Mutating a minibinder against a Solirubrobacterales acyltransferase

Target acyltransferase sequence: MDLRRRIVARRFRSSIERHVRPAAFGAYGSGTVVHPPLHAPRREDVQVGDSTYVLSGAQLLTGGSGGGSTGRITVGSGTYLGRDLTIVAHELVEIGDDVMGSDRLYLADTELIPGPDGPVPSTPRPVRIGAGVFLGTGAMVLPGVTVGARSLVAAGAVVDRDVPPNAVVAGNPARVVRRFDPGAGGWVQPARD

Starting minibinder, 63 residues: QEAEREWRNMKRQFRAMKREMDEVVKRNERDPDDLYEMFDELMRLKRKLAELFEEIERERRRR

This is the structural model for those sequences.
């Protein structure tokens, strides 16, 4: 048997069986799996609930401006986050329960802005993802945004403002394309769409 | 071995359904109630994948 094949097979099995050790996290719930590789230099700032799955390649960055950073990342229970997740939390990025996140998500509570000696991080504004939200592949959630519970964010959407609960948003910048209207007793399209 | 194969098969199904969900949500041609049904099915598959993975891990600890 070809040695090359054995090496590849060993690497493949290691990849599907491995997960990071829980002890380094601020909280790491029962039944939760975070798949390596994981780049999270300050894992003590990351809290993950129960039965949550985070796929390989995540970057969880909580180093803020000023010494002794207070940035936090919280992820709820029953949540799934796809490959190559990027979260930048200089203050707070909070992801609720039962969230289905696809691959290549980008959530950040800060952005680089012009400064006297080159780009600097902006003053952070928390990002919050409500319970039961779907985040499509490549979706980006920008500083200060709250995505309301049970809302669906289309693949590739760039969310630069709050999303109400029970809404479908799409595009760059993302806009509501469907929303639940209690007065109509159902789902409606916004008048301009 | 069989459990690992089943896990890989289910993982492929889950990934395919995620891609379909991406397309369906983006097209915005379906009743959102249908999208919620797809969402619930994705969460069900995720739970089944987690259960199967735990079974595989238990078998490895015994060996």
């Amino acid at each position: 048997m070809d040695l090359r094949r054995r090496i590849v097979a060993r690497r493949f099995r290691s990849s599907i069986e491995r997960h990071v050790r829980p002890a380094a996290f601020g909280a790491y719930g029962s039944g939760t799996v975070v798949h390596p590789p994981l780049h999270a230099p300050r894992r003590e700032d990351v809290q993950v609930g129960d039965s949550t799955y985070v796929l390989s390649g995540a970057q969880l960055l909580t180093g803020g401006s000023g010494g002794g950073s207070t940035g936090r990342i919280t992820v709820g229970s029953g949540t799934y986050l796809g490959r190559d997740l990027t979260i930048v939390a200089h203050e707070l990025v909070e992801i609720g329960d039962d969230v289905m996140g696809s691959d290549r998500l980008y959530l950040a509570d800060t952005e680089l802005i012009p400064g006297p000696d080159g780009p600097v991080p902006s003053t952070p504004r928390p990002v919050r993802i409500g319970a039961g939200v779907f985040l499509g592949t490549g979706a980006m959630v920008l500083p200060g945004v709250t995505v309301g519970a049970r809302s669906l964010v289309a693949a590739g959407a760039v969310v630069d403002r709050d999303v109400p609960p029970n809404a479908v948003v799409a595009g760059n910048p993302a806009r509501v394309v469907r929303r639940f209207d209690p007065g109509a007793g159902g789902w409606v399209q916004p008048a301009r769409d | 071995q069989e459990a690992e194969r089943e896990w890989r098969n289910m993982k492929r199904q889950f990934r395919a359904m995620k891609r379909e969900m991406d397309e369906v949500v983006k097209r915005n041609e379906r009743d959102p109630d249908d999208l919620y049904e797809m969402f619930d099915e994705l969460m069900r598959l995720k739970r089944k994948l987690a259960e199967l993975f735990e079974e595989i891990e238990r078998e490895r600890r015994r060996r």

The binder's two helices, joined by a loop, lie across target strands and loops. The site includes the target's largely nonpolar Y80, M100, F134 and L152, with I16 toward one end and R178 and W187 toward the other. All structures and outcomes here are computed, and none is measured. Each step is compared with the running best, initially the starting design.

1. What does D31I do in the binder's loop? Computed binding goes down sharply. The aspartate only grazes target R178 and W187, yet the mutant cannot be placed reliably. Contacts do not explain this, though aspartate may stabilize the turn into helix 2.

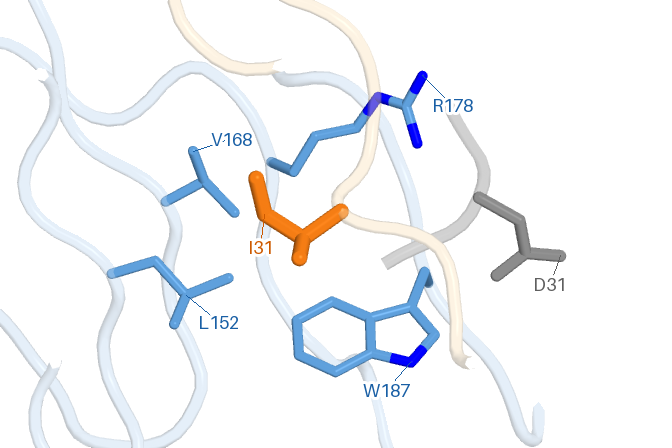
D31I laid onto the earlier pose, with the old side chain gray, the new one orange, and target L152, V168, R178 and W187 blue. In every panel, a dashed line is a polar contact in that particular model; the text goes by what most predictions agree on, which may be fewer bonds.

2. How does R15E + P32T fare, with a mutation in each helix? It is inferior by the score. E15 removes a positive charge near target R83 but makes little contact. P32 rests against target R178 and W187, whereas threonine keeps W187 and hydrogen-bonds to R178. Distant contacts with target I16 and E17 disappear, which may outweigh any local benefit.

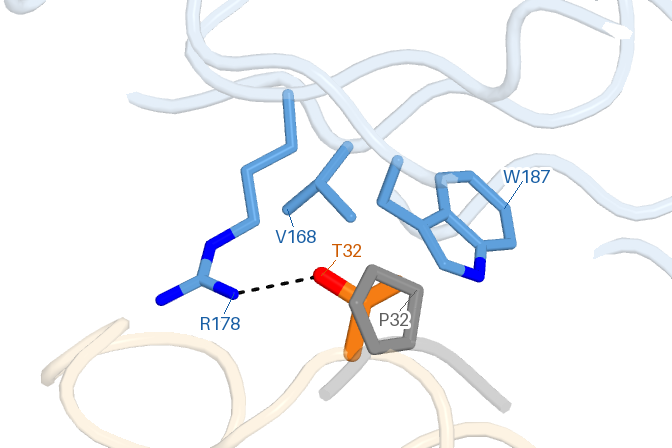
P32T with target V168, R178 and W187.

3. What follows from K46T in helix 2? The result is a large predicted loss. Lysine lies against target Y80 and hydrogen-bonds to the backbone of target S51. Threonine is probably too short to reach either, and no dependable complex emerges.

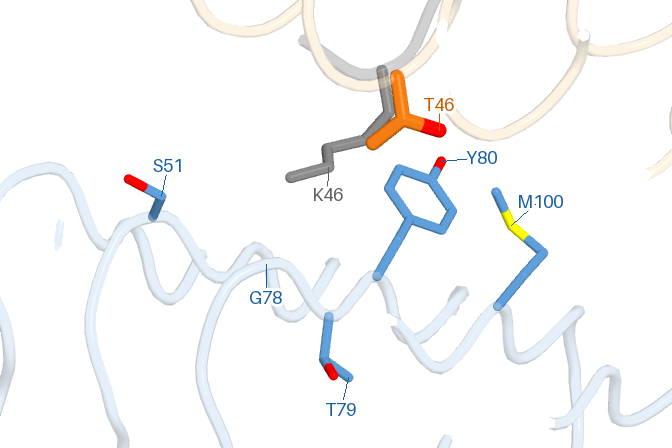
K46T beside target S51, Y80 and M100.

4. How does F14V in helix 1 compare? Predicted binding is much weaker. The phenylalanine ring meets target Y80 and M100, while the valine mutant's placement is uncertain. A small, branched side chain likely leaves this surface poorly covered.

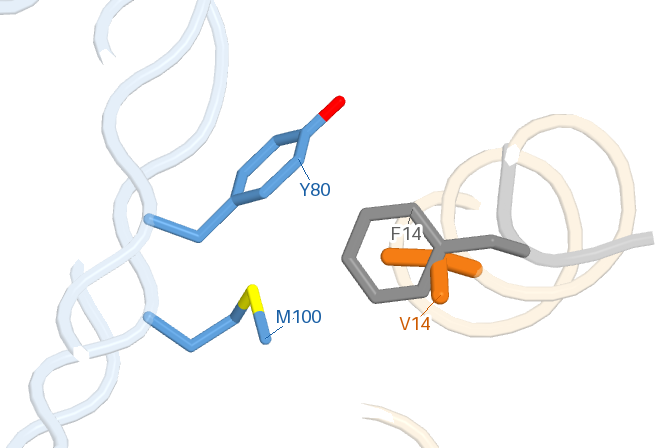
F14V with target Y80 and M100.

5. What if each helix gains a hydroxyl through F14Y + F39Y? By the model, the design is far less likely to bind. Both phenylalanines touch target M100, and F39 also covers target G132, V133 and F134. The mutant has no convincing fit. Burying hydroxyls here may be costly, but neither mutation is tested alone.

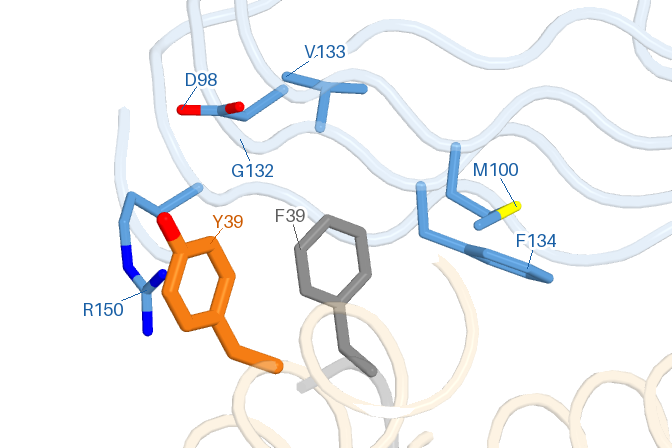
F39Y laid onto the earlier pose, near target M100, G132, V133 and F134.

6. What comes of E29I + P32L, where the loop meets helix 2? Computed binding falls steeply. E29 hardly reaches target R178, while P32 sits against target R178 and W187. The new contacts cannot be assigned with confidence. Both replacements of P32 so far accompany losses, hinting that its rigid ring matters, though each has a partner mutation.

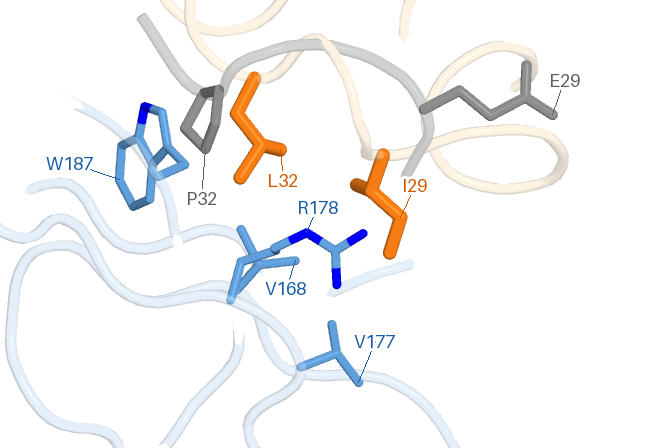
E29I + P32L with target V177, R178 and W187.

7. Where does R8L + Y36L leave the design? It is far inferior by the score. R8 in helix 1 scarcely meets the target. Y36 in helix 2 touches target R150, L152 and W187, and hydrogen-bonds to target N166 and the R150 backbone. Leucine cannot make those bonds, a plausible but unisolated reason why the mutant lacks a reliable pose.

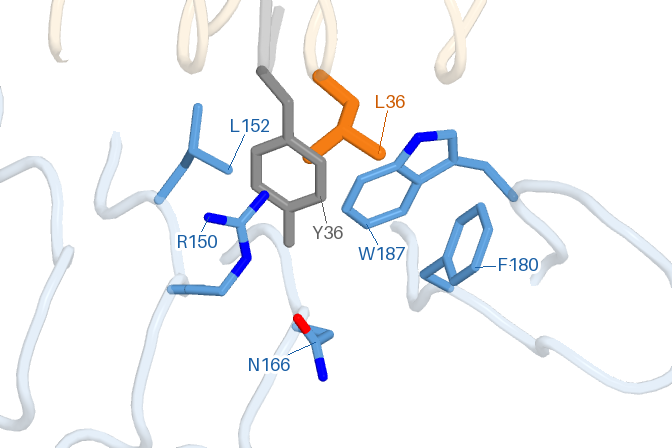
Y36L among target R150, L152, N166 and W187.

8. What happens with W7Y + K18Q in helix 1? Predicted binding is stronger, and the pair enters the running best. Tyrosine preserves tryptophan's contact with target I16. Lysine's contacts with target Y80 and salt bridge to target D103 give way to a glutamine hydrogen bond with the backbone of target G101. A neutral amide may suit this backbone better, although the credit cannot be divided.

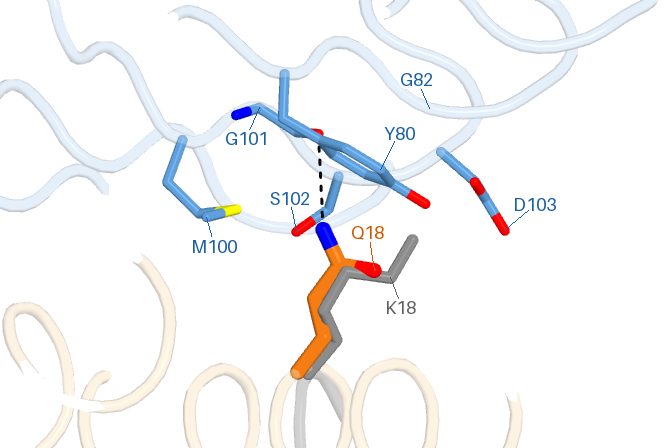
K18Q with target Y80, G101 and D103.

9. How do the neighboring mutations F14M + R15Y perform? They bring a large predicted loss. Methionine keeps target Y80 but loses M100. In the running best, R15 hydrogen-bonds to target Y80 and forms a salt bridge with target D103, whereas tyrosine finds no lasting partner. Binder Q18 also loses its backbone bond, so several changes could contribute.

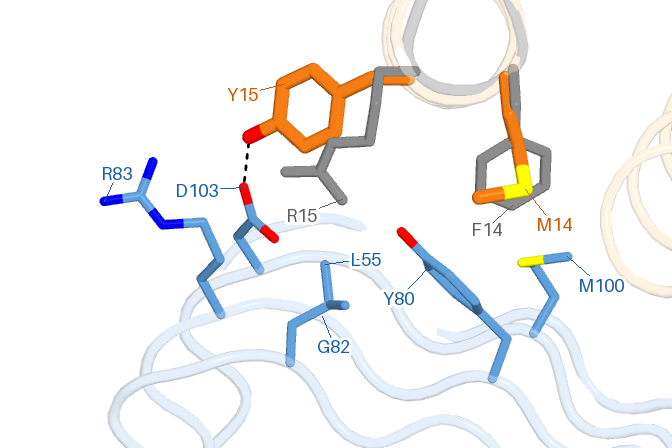
F14M + R15Y near target Y80, R83, M100 and D103.

10. What is the effect of D31Y in the loop? Computed binding goes down. Aspartate's faint touch on target R178 and W187 gives way to no consistent contact. Some contacts form elsewhere, but others vanish, including binder D33's hydrogen bond to target W187. As in step 1, aspartate may be shaping the loop.

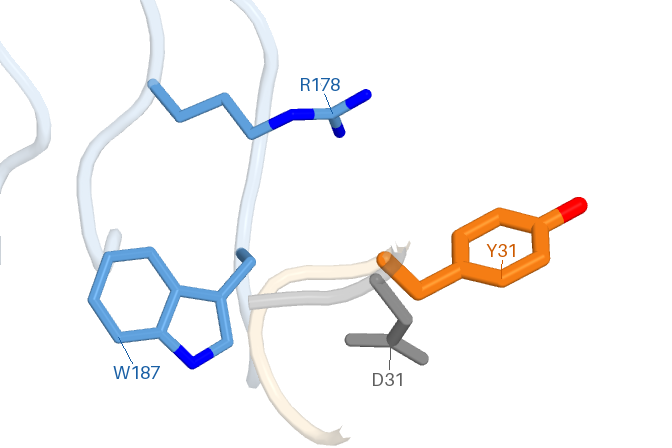
D31Y beside target R178 and W187.

11. How does E4Q + M43Y turn out? Predicted binding weakens greatly. Position 4 in helix 1 still touches target I16. In helix 2, tyrosine retains methionine's contacts with target D98 and M100 and adds a hydrogen bond to D98. The contacts leave this loss unexplained, and an extra hydrogen bond evidently guarantees nothing.

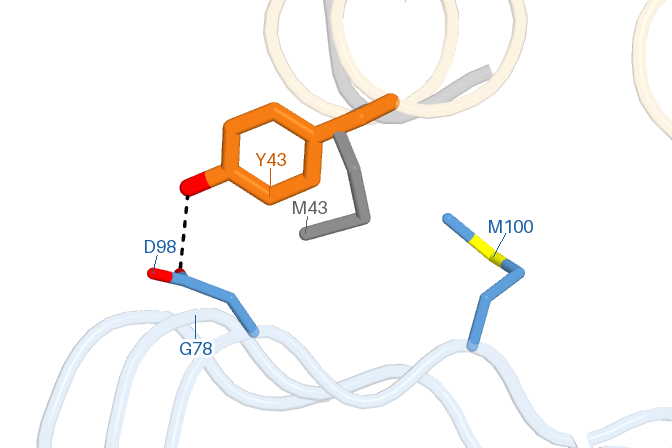
M43Y with target G78, D98 and M100.

12. What about M43I alone? It is superior by the score and is carried forward. Isoleucine keeps target M100 and gives up D98, while elsewhere binder Y7 gains a hydrogen bond to target Y53, and binder Q18 and V25 meet target Y80 and L152, respectively. A compact hydrophobic side chain may let the helices settle better, despite binder N28 losing contacts.

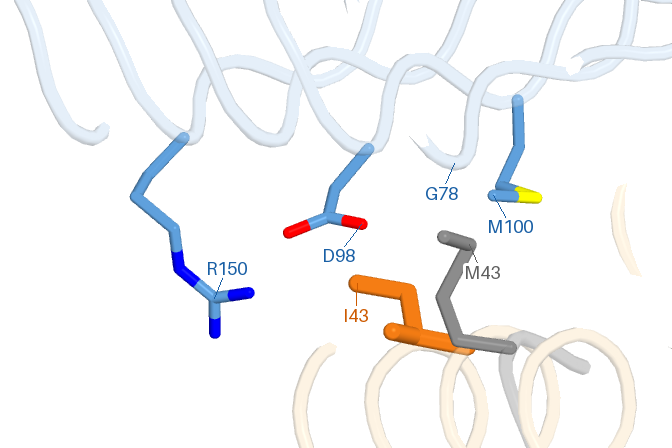
M43I near target D98, M100 and R150.

13. What does F14Y + D40Y produce? The model makes binding much less likely and finds no trustworthy arrangement. The pair alters the ring against target Y80 and M100 and removes helix 2's salt bridge to target R150. F14Y is suspect after step 5, but the lost charge could also be responsible.

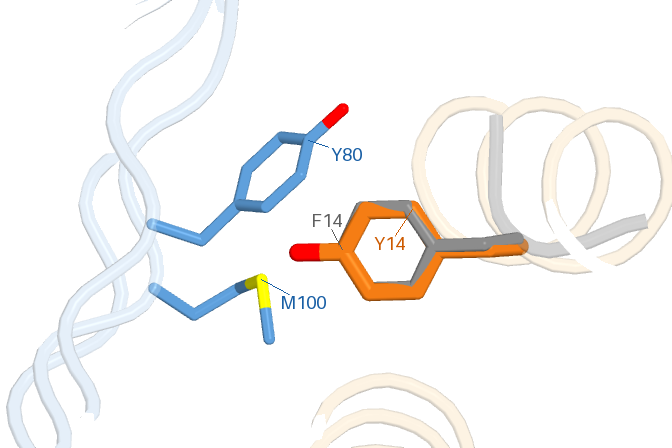
F14Y beside target Y80 and M100.

14. How does the design respond to F14H + K46F? There is a predicted gain, making this the running best. Histidine keeps target Y80 but releases M100. F46 gives up lysine's bond to the target S51 backbone, retains target Y53, Y80 and M100, and adds G78 and T79. Binder Q18 shifts its backbone bond from target G101 to M100. Broader aromatic coverage may explain the gain, though neither mutation is isolated.

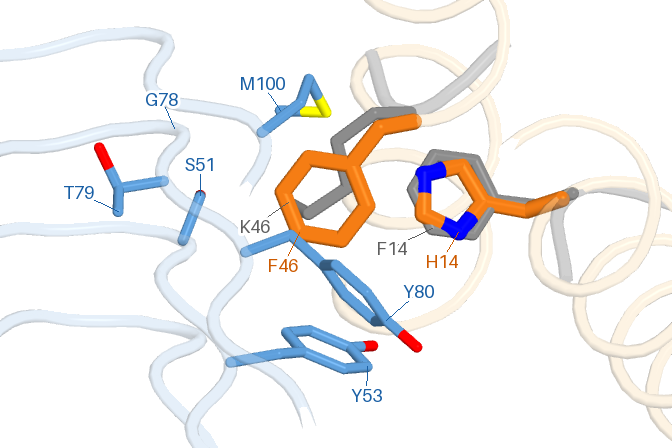
F14H + K46F among target Y53, G78, T79, Y80 and M100.

15. What results from D22Q + N28S? Computed binding drops a long way. D22 in helix 1 hydrogen-bonds to target S102 and T137, including the latter's backbone, and N28 in the loop bonds to target R178. The mutant's position is unresolved. Changing side-chain length or charge probably upsets these closely spaced bonds.

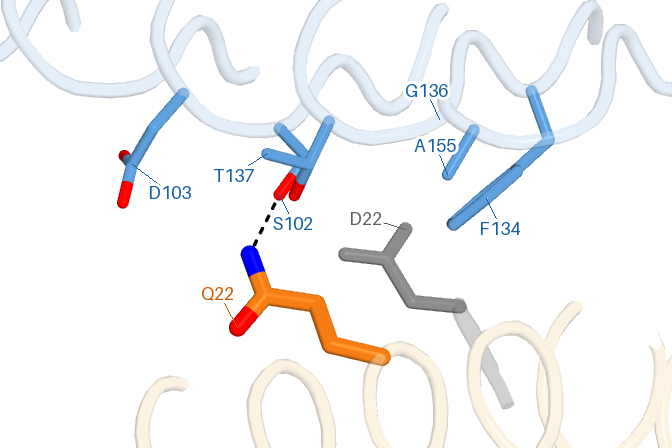
D22Q with target S102, G136 and T137.

16. What does Y7R do in helix 1? The mutant is far inferior by the score, with no reliable placement. Tyrosine lies against target I16 and E17 and hydrogen-bonds to target E17 and Y53. Arginine could in principle pair with that glutamate, but the position appears to prefer an aromatic ring, which tryptophan also supplies.

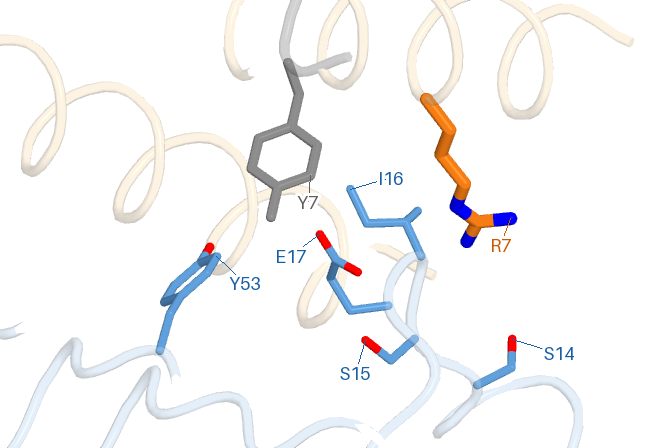
Y7R laid onto the earlier pose, near target I16, E17 and Y53.

The overall best comes from step 14 and carries W7Y + F14H + K18Q + M43I + K46F. Its modelled interface is confident, and its predicted binding is much stronger than the starting design's.

Final sequence: QEAEREYRNMKRQHRAMQREMDEVVKRNERDPDDLYEMFDELIRLFRKLAELFEEIERERRRR

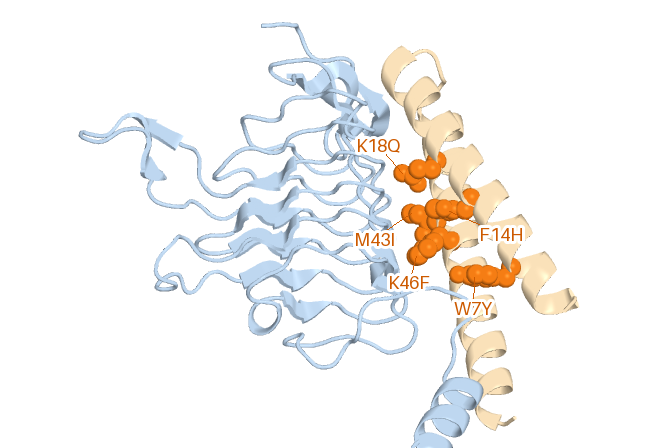
The final complex, with the target pale blue, the binder pale orange and side chains that differ from the start as orange spheres.

The predictions favor a hydrophobic center, with binder F39 and F46 covering the target surface around Y80, M100 and F134, supported by binder M21, V25, L35 and L42. They also favor rings at binder positions 7 and 36, compact isoleucine at 43, and phenylalanine at 14, or histidine when paired with F46. Around this center, binder Q18, D22 and N28 supply hydrogen bonds, D40 pairs with target R150, and binder D31 and P32 may hold the turn.

The predictions argue against short side chains at binder positions 14 and 46, arginine at 7, and bulky replacements for D31. Less certainly, because the evidence comes from paired mutations, they disfavor tyrosine at 14, 39, 40 or 43 and the tested replacements of binder R15, D22, N28, P32 and Y36.